Designing a nanobody against an Actinomycetota sigma factor 70 region 4 domain

This site posed a problem of mixed chemistry: a run of glutamates lay beside nonpolar helical surface, and covering such a surface risks stripping water from the charges next to it. The target was an RNA polymerase sigma factor 70 region 4 type 2 domain-containing protein from Actinomycetota, or possibly one domain of it, and the binder was a 123-residue nanobody. Every structure and binding outcome described here was computed, not measured.

Target sequence: MSTLAQVIAALPEEERVVLTLFYLRSKTLNEIAGLLQVPESAVAAVLTSGRTRLTSTLVLSGLDSQR

Starting nanobody: QVQLQESGGGLVQAGGSLRLSCTTSGRIDGIRILSWFRQAPGEEREFVGAIKWITSRTDYADSVKGRFTISRDNAKNTFYLQMNSLKTEDTAVYYCAASTRPDGYGAEDFDYWGQGTQVTVSS

Co-folded model of the target and the binder:
Amino acid sequence: MSTLAQVIAALPEEERVVLTLFYLRSKTLNEIAGLLQVPESAVAAVLTSGRTRLTSTLVLSGLDSQR
Amino acid sequence: QVQLQESGGGLVQAGGSLRLSCTTSGRIDGIRILSWFRQAPGEEREFVGAIKWITSRTDYADSVKGRFTISRDNAKNTFYLQMNSLKTEDTAVYYCAASTRPDGYGAEDFDYWGQGTQVTVSS
């Protein structure tokens, strides 16, 4: 059984970093791009990929029913 | 499409240093991993090292750890391979490569490749 913390920890590092900055630290995509020294469009692509992978992992593991 | 172009190859004596450059262009916002590979005559392409584009985290093959360093300059859309303490065994054609996958360092994981630049290390 995977906890939410374990699912987040299993994400690729860049996805975990971008999700954390965007959702937990309330940074805009522009601010994140500046912090990471990459184009804003690259940040948006990683954010989208991270959300998709997180959602898919939670559905497959059944974690969405625990929260 | 992503375009990759290597430069900086040449002849260098053992113990010397050389810096390779790889310039990226095109639709680069989907890139996740930038990597260097090398190929000696009669051998398969060998992973040398990689940098995760977003986090700048690097990984290296054991044969080059401590001698080679990968870095990037996003203002120039360029990443580099700094090669120090070169050995004759480092002689090869060096390729830069890019992947849109978050993981995987096999040659088959990379969709975009440069044309290669020759590095020759003489004794």

Residues are numbered sequentially along each chain, not by an antibody scheme. All mutations were in the binder, and each trial was made on the running best and compared with it.

Trial 1 made L34F in CDR1, where the leucine had no lasting contact with the target. When we introduced it, we saw tighter predicted binding, and it was carried forward. The phenylalanine made no lasting contact either, although binder framework residue R72 gained a hydrogen bond to the backbone of target Q37. The larger ring may have acted indirectly, by adjusting how the loops sat.

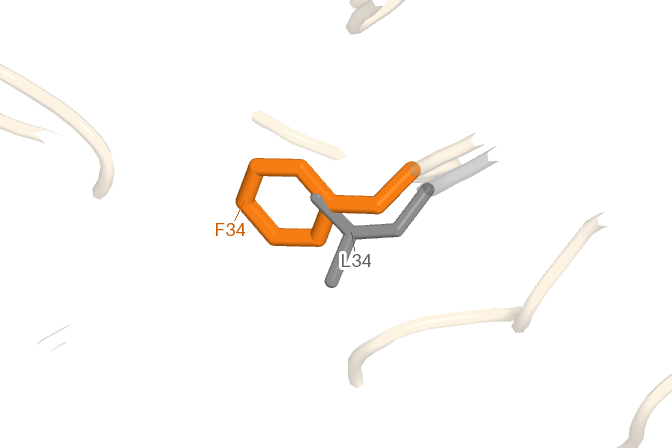
L34F, with no target residue near enough to draw; close-ups show the old side chain in gray, the new one in orange and target residues in blue. These views use one predicted model apiece and draw its polar contacts as dashes; a bond that most other predictions lack is treated as absent in the text.

Trial 2 made R57A in CDR2, replacing an arginine that formed a salt bridge with target E13. As far as predicted binding went, this was detrimental, and R57 stayed. The variant could not be placed reliably on the target, which suggested that the charge pair helped to anchor CDR2.

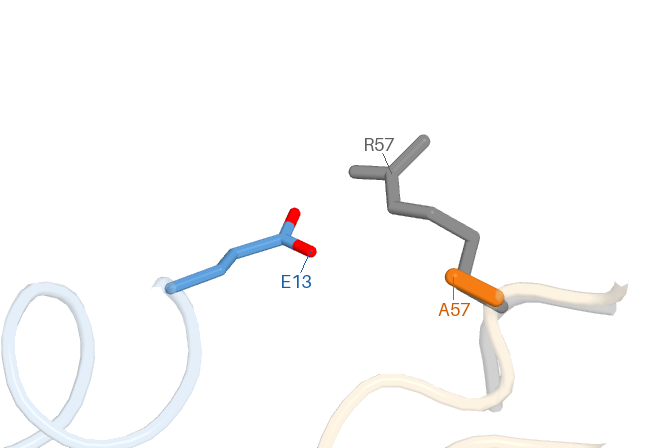
R57A, with target E13.

Trial 3 made W53R in CDR2, where the tryptophan lay against target P39 and A42. The prediction was that it strengthened binding, and it joined the running best. The arginine only grazed target E14, V38, P39 and A42, but binder I54 and T55 gained backbone hydrogen bonds to target E14. Binder R32 shifted its packing from target E14 and E15 to V46, and binder D29 stopped packing against target S41. Removing the bulky indole may have let the loop settle around the glutamate.

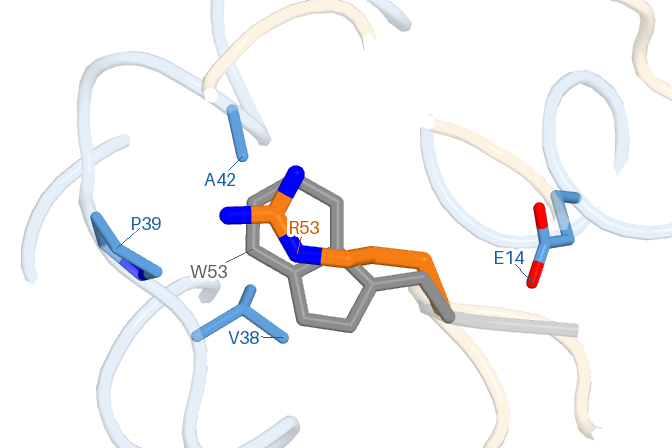
W53R, with target E14, V38, P39 and A42.

Trial 4 made S56A at a CDR2 serine with no consistent target contact. With it in place, predicted binding held about steady, and it was not kept. The alanine also stayed clear of the target, so the hydroxyl seemed dispensable. Binder R72 gained a hydrogen bond to the backbone of target L36, without evident benefit.

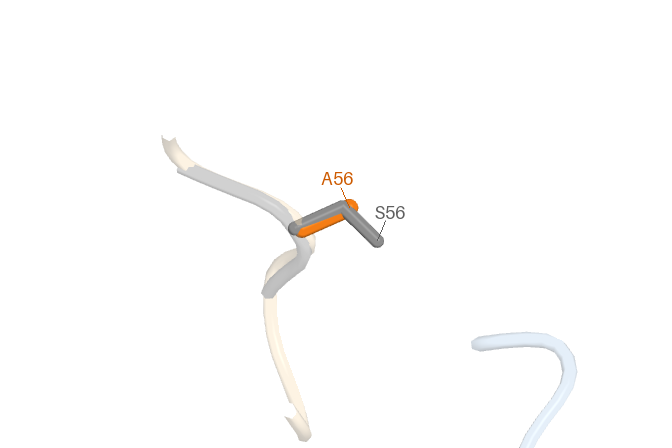
S56A, with no target residue close enough to show.

Trial 5 made D103E in CDR3, where the aspartate just brushed target P12. For modelled binding, the mutation was roughly neutral, and the running best stood. The longer glutamate rested against P12, but the charge was unchanged and the added contact apparently mattered little.

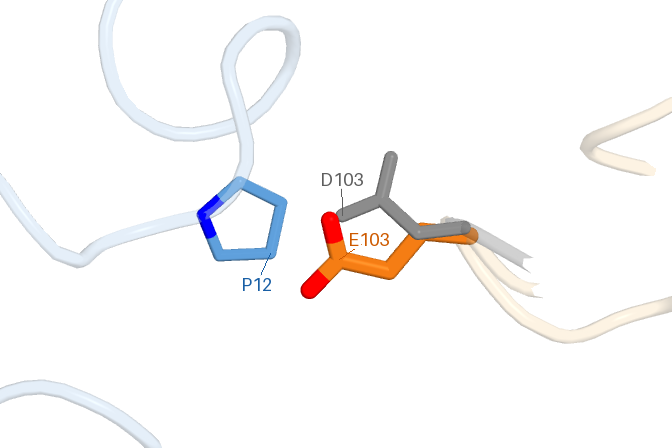
D103E, with target P12.

Trial 6 combined R32Y+R53Q+I54V+D109E. In CDR1, R32 had formed salt bridges with target E14 and E15 and touched V46. In CDR2, binder R53 had made only glancing contacts, while I54 had sat against target E14, A42 and V46. D109 in CDR3 had no regular partner. The forecast was that the set greatly weakened binding, and it was dropped. No dependable complex emerged. Lost charge pairing and a smaller side chain at 54 were plausible causes, but neither was isolated.

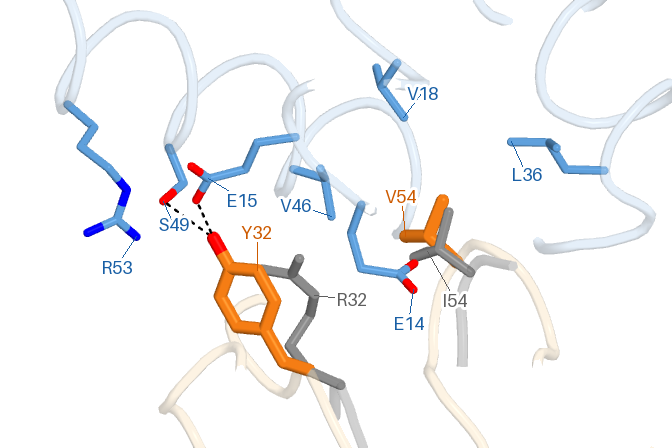
I54V and R32Y, with target E14, E15, V18, L36, V46, S49 and R53.

Trial 7 combined I28T+T55L+S56A+D103E. T55 in CDR2 had touched target E14 and hydrogen-bonded to it through side chain and backbone. I28 in CDR1 and S56 had no stable contacts, and D103 had skimmed target P12. When we introduced these, we saw tighter computed binding, and all four were carried forward. L55 kept the backbone bond and spread across target E13, E14 and V17, whereas T28, A56 and E103 made little or no contact. Binder R32 gained packing with target E15, binder R53 with target A42, and binder R72 bonded to the backbone of target L36. The leucine's wider nonpolar reach was a likely contributor, though this trial alone could not show it.

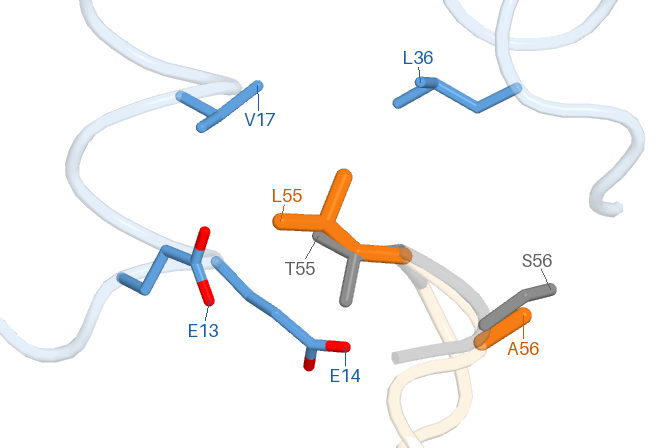
T55L and S56A, with target E13, E14, V17 and L36.

Trial 8 made R32L, replacing the arginine that paired with target E14 and E15 and leaned on E15 and V46. As far as predicted binding went, it was highly detrimental and was rejected. The leucine met target A42 and V46 but could form no salt bridges, and binder R72 and N74 lost their hydrogen bonds to the target backbone. New contacts from binder D29 and K52 apparently could not make up for the missing charge pairing.

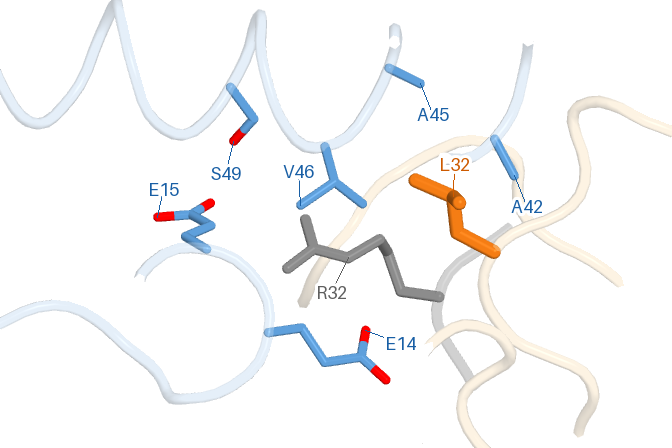
R32L, with target E14, E15, A42, A45, V46 and S49.

Trial 9 made R32K at the same arginine, the partner of target E14 and E15. The prediction was that it weakened binding severely, so R32 remained. No trustworthy binding arrangement was found. Positive charge alone seemed insufficient, perhaps because arginine's broad guanidinium group can span neighboring carboxylates in a way that lysine's amine cannot.

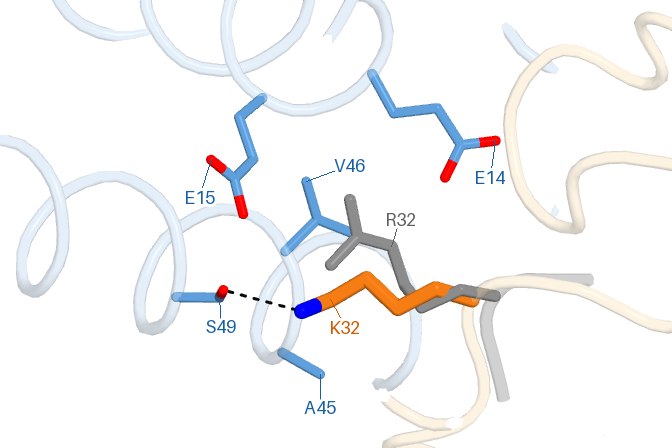
R32K, with target E14, E15, A45, V46 and S49.

Trial 10 combined R32N+K52Y+P102M+E103S. Besides the salt-bridging R32, this replaced K52 in CDR2, which grazed target E14, and P102 and E103 in CDR3, which respectively pressed on and brushed target P12. With these introduced, modelled binding was much looser, and none was kept. The variant had no reliable placement. Losing R32 could have been enough, so little could be learned about the other three.

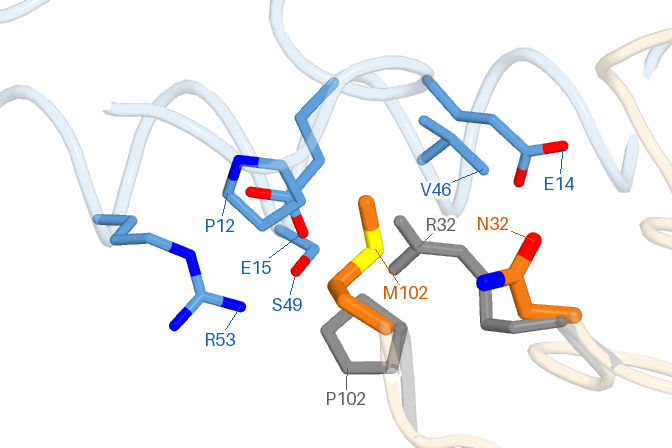
P102M and R32N, overlaid on the earlier design's pose, with target P12, E14, E15, V46, S49 and R53.

Trial 11 combined F34L+R53Y+A56G+A107E. Binder R53 had rested on target A42 and A56 had just reached target E14, while F34 and the CDR3 residue A107 had no persistent contacts. For predicted binding, the set was about neutral and was not adopted. Y53 lightly touched target V38, P39 and A42. Binder I54 and L55 lost their backbone bonds to target E14, but binder R32, L55 and R57 gained contacts with target S49, L36 and E13, respectively. The gains and losses may have cancelled.

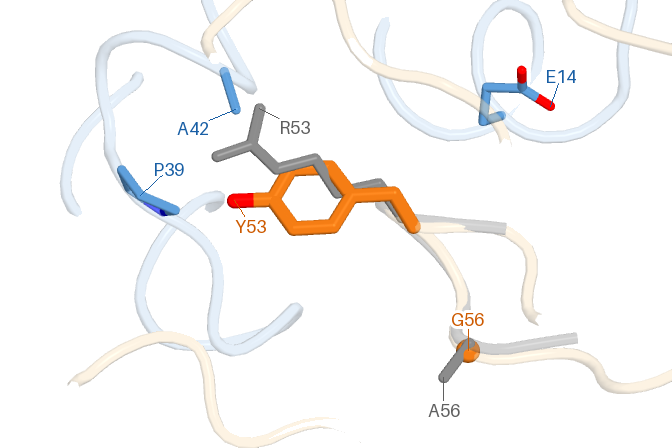
R53Y and A56G, with target E14, P39 and A42.

Trial 12 combined K52H+I54P+A56L+E103Y. I54 had nestled against target E14, A42 and V46, with its backbone bonded to E14. K52 and A56 had faint contact with that glutamate, as E103 did with target P12. The computed expectation was that binding weakened sharply, and the set was discarded. No credible complex was obtained. Proline lacks a backbone NH and restricts loop shape, which made I54P a reasonable but unproven suspect.

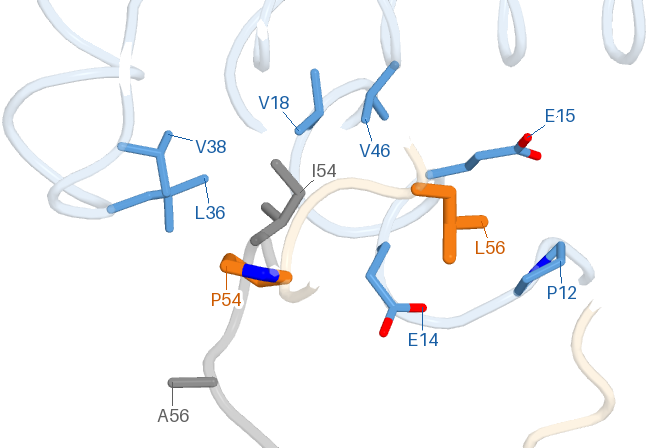
I54P and A56L, with target P12, E14, E15, V18, L36, V38 and V46.

Trial 13 combined G30A+K52R+R53K+I54L. G30 in CDR1 had brushed target A45, and the three CDR2 residues together had touched target E14, A42 and V46. When we introduced the set, we saw far looser predicted binding, and the running best stood. Binder R52 formed a salt bridge with target E14, binder E103 formed one with target R53, and L54 additionally reached target L36. However, binder L55 lost its backbone bond to target E14, and R32 its packing with target E15. The original loop geometry may have mattered more than added charge pairs, but the contacts did not clearly explain so large a drop.

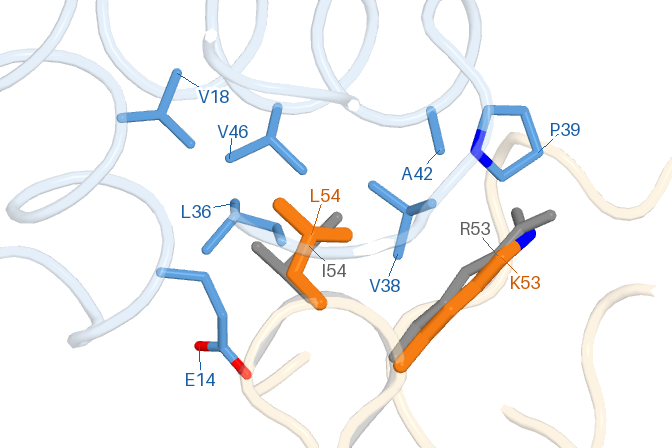
I54L and R53K, with target E14, V18, L36, V38, P39, A42 and V46.

Trial 14 combined D29F+K52A+L55T+P102Y. D29 in CDR1 had lain against target S41, K52 had grazed target E14, L55 had covered target E13, E14 and V17, and P102 had sat on target P12. As far as computed binding went, the set was strongly detrimental and was dropped. A52, T55 and Y102 all contacted target E14, while binder R32 lost its salt bridge to it and T55 fell short of target V17. The tyrosine may have competed with R32 for the glutamate, though no single cause was isolated.

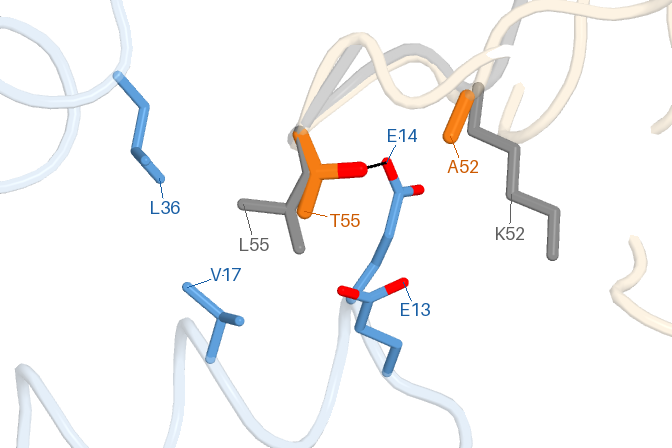
L55T and K52A, with target E13, E14, V17 and L36.

Trial 15 made L55T alone, at the leucine covering target E13, E14 and V17. The prediction was that it weakened binding, so L55 stayed. Threonine restored a side-chain hydrogen bond to target E14 but gave up E13 and V17, and binder R32 and R53 lost their packing with target E15 and A42. This isolated a benefit of leucine, probably because broad packing was worth more here than a hydrogen bond that water could also supply.

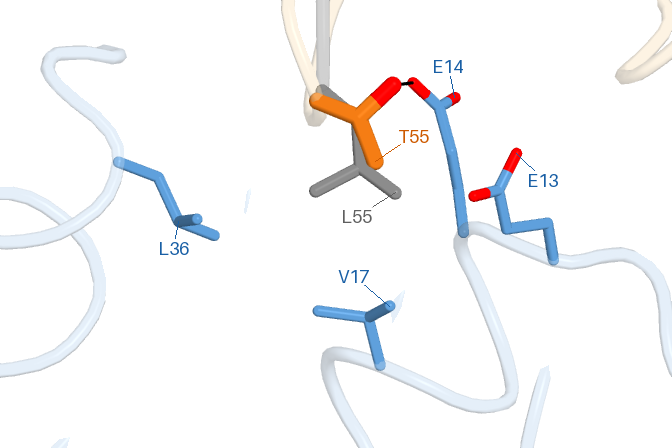
L55T, with target E13, E14, V17 and L36.

Trial 16 made P102G, replacing the CDR3 proline that sat on target P12. With glycine introduced, modelled binding was much looser, and the proline was retained. G102 made no sustained contact, binder R32 lost its salt bridge to target E14 and its packing with E15, and binder R53 came away from target A42. The rigid ring probably both supplied a contact and steadied the surrounding interface.

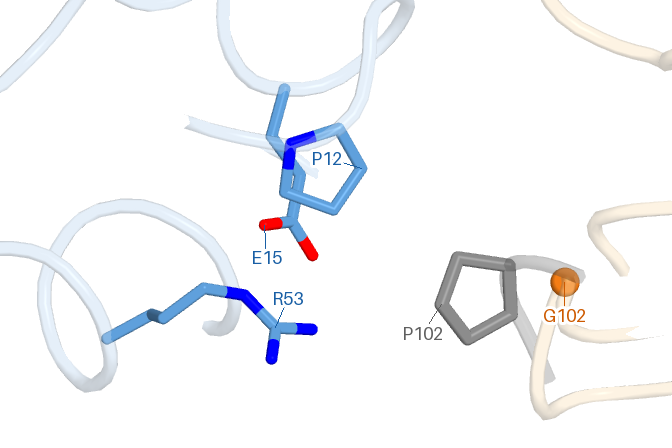
P102G, with target P12, E15 and R53.

Trial 17 made I54K, at the isoleucine lodged against target E14, A42 and V46. For predicted binding, this was severely detrimental, and it was not kept. The variant could not be positioned with confidence. Despite the nearby glutamate, the spot was largely nonpolar, and burying a charged amine there was probably costly.

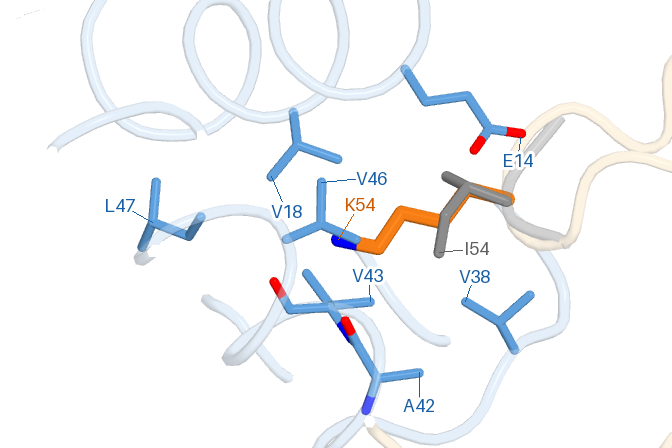
I54K, overlaid on the earlier design's pose, with target E14, V18, V38, A42, V43, V46 and L47.

The overall best was the design from trial 7, carrying I28T+L34F+W53R+T55L+S56A+D103E. It was predicted to bind far better than the start, with moderate confidence in the modelled interface.

Final nanobody: QVQLQESGGGLVQAGGSLRLSCTTSGRTDGIRIFSWFRQAPGEEREFVGAIKRILARTDYADSVKGRFTISRDNAKNTFYLQMNSLKTEDTAVYYCAASTRPEGYGAEDFDYWGQGTQVTVSS

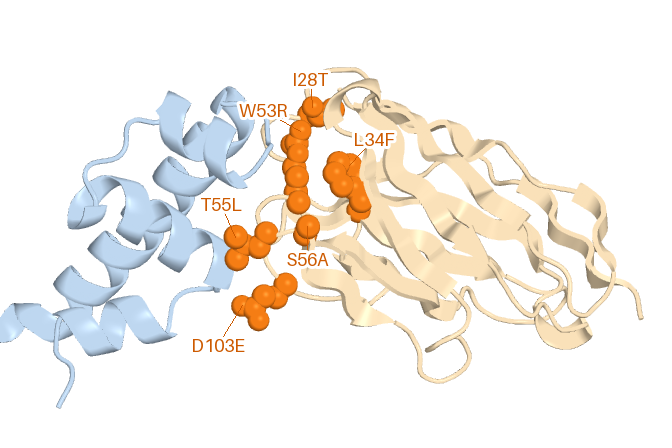
The whole final complex, with the target in pale blue, the binder in pale orange and the side chains that differ from the start as orange spheres.

The predictions favored a binder that met the target's glutamates with arginines: binder R32 against target E14 and E15, and binder R57 against target E13. Beside these they favored aliphatic side chains, with binder I54 on target A42 and V46, binder L55 reaching target V17, and the backbone of each bonded to target E14. Binder P102 on target P12 supported one edge, while framework R72 and N74 bonded to the backbone of target L36 and Q37. Phenylalanine at binder position 34 and arginine at 53 helped, apparently indirectly, and positions 56 and 103 tolerated conservative mutations. The predictions argued against replacing R32, even with lysine, and against alanine at 57, lysine at 54, threonine at 55 or glycine at 102. Added salt bridges were no guarantee of better predicted binding when the existing contacts around target E14 and E15 were disturbed.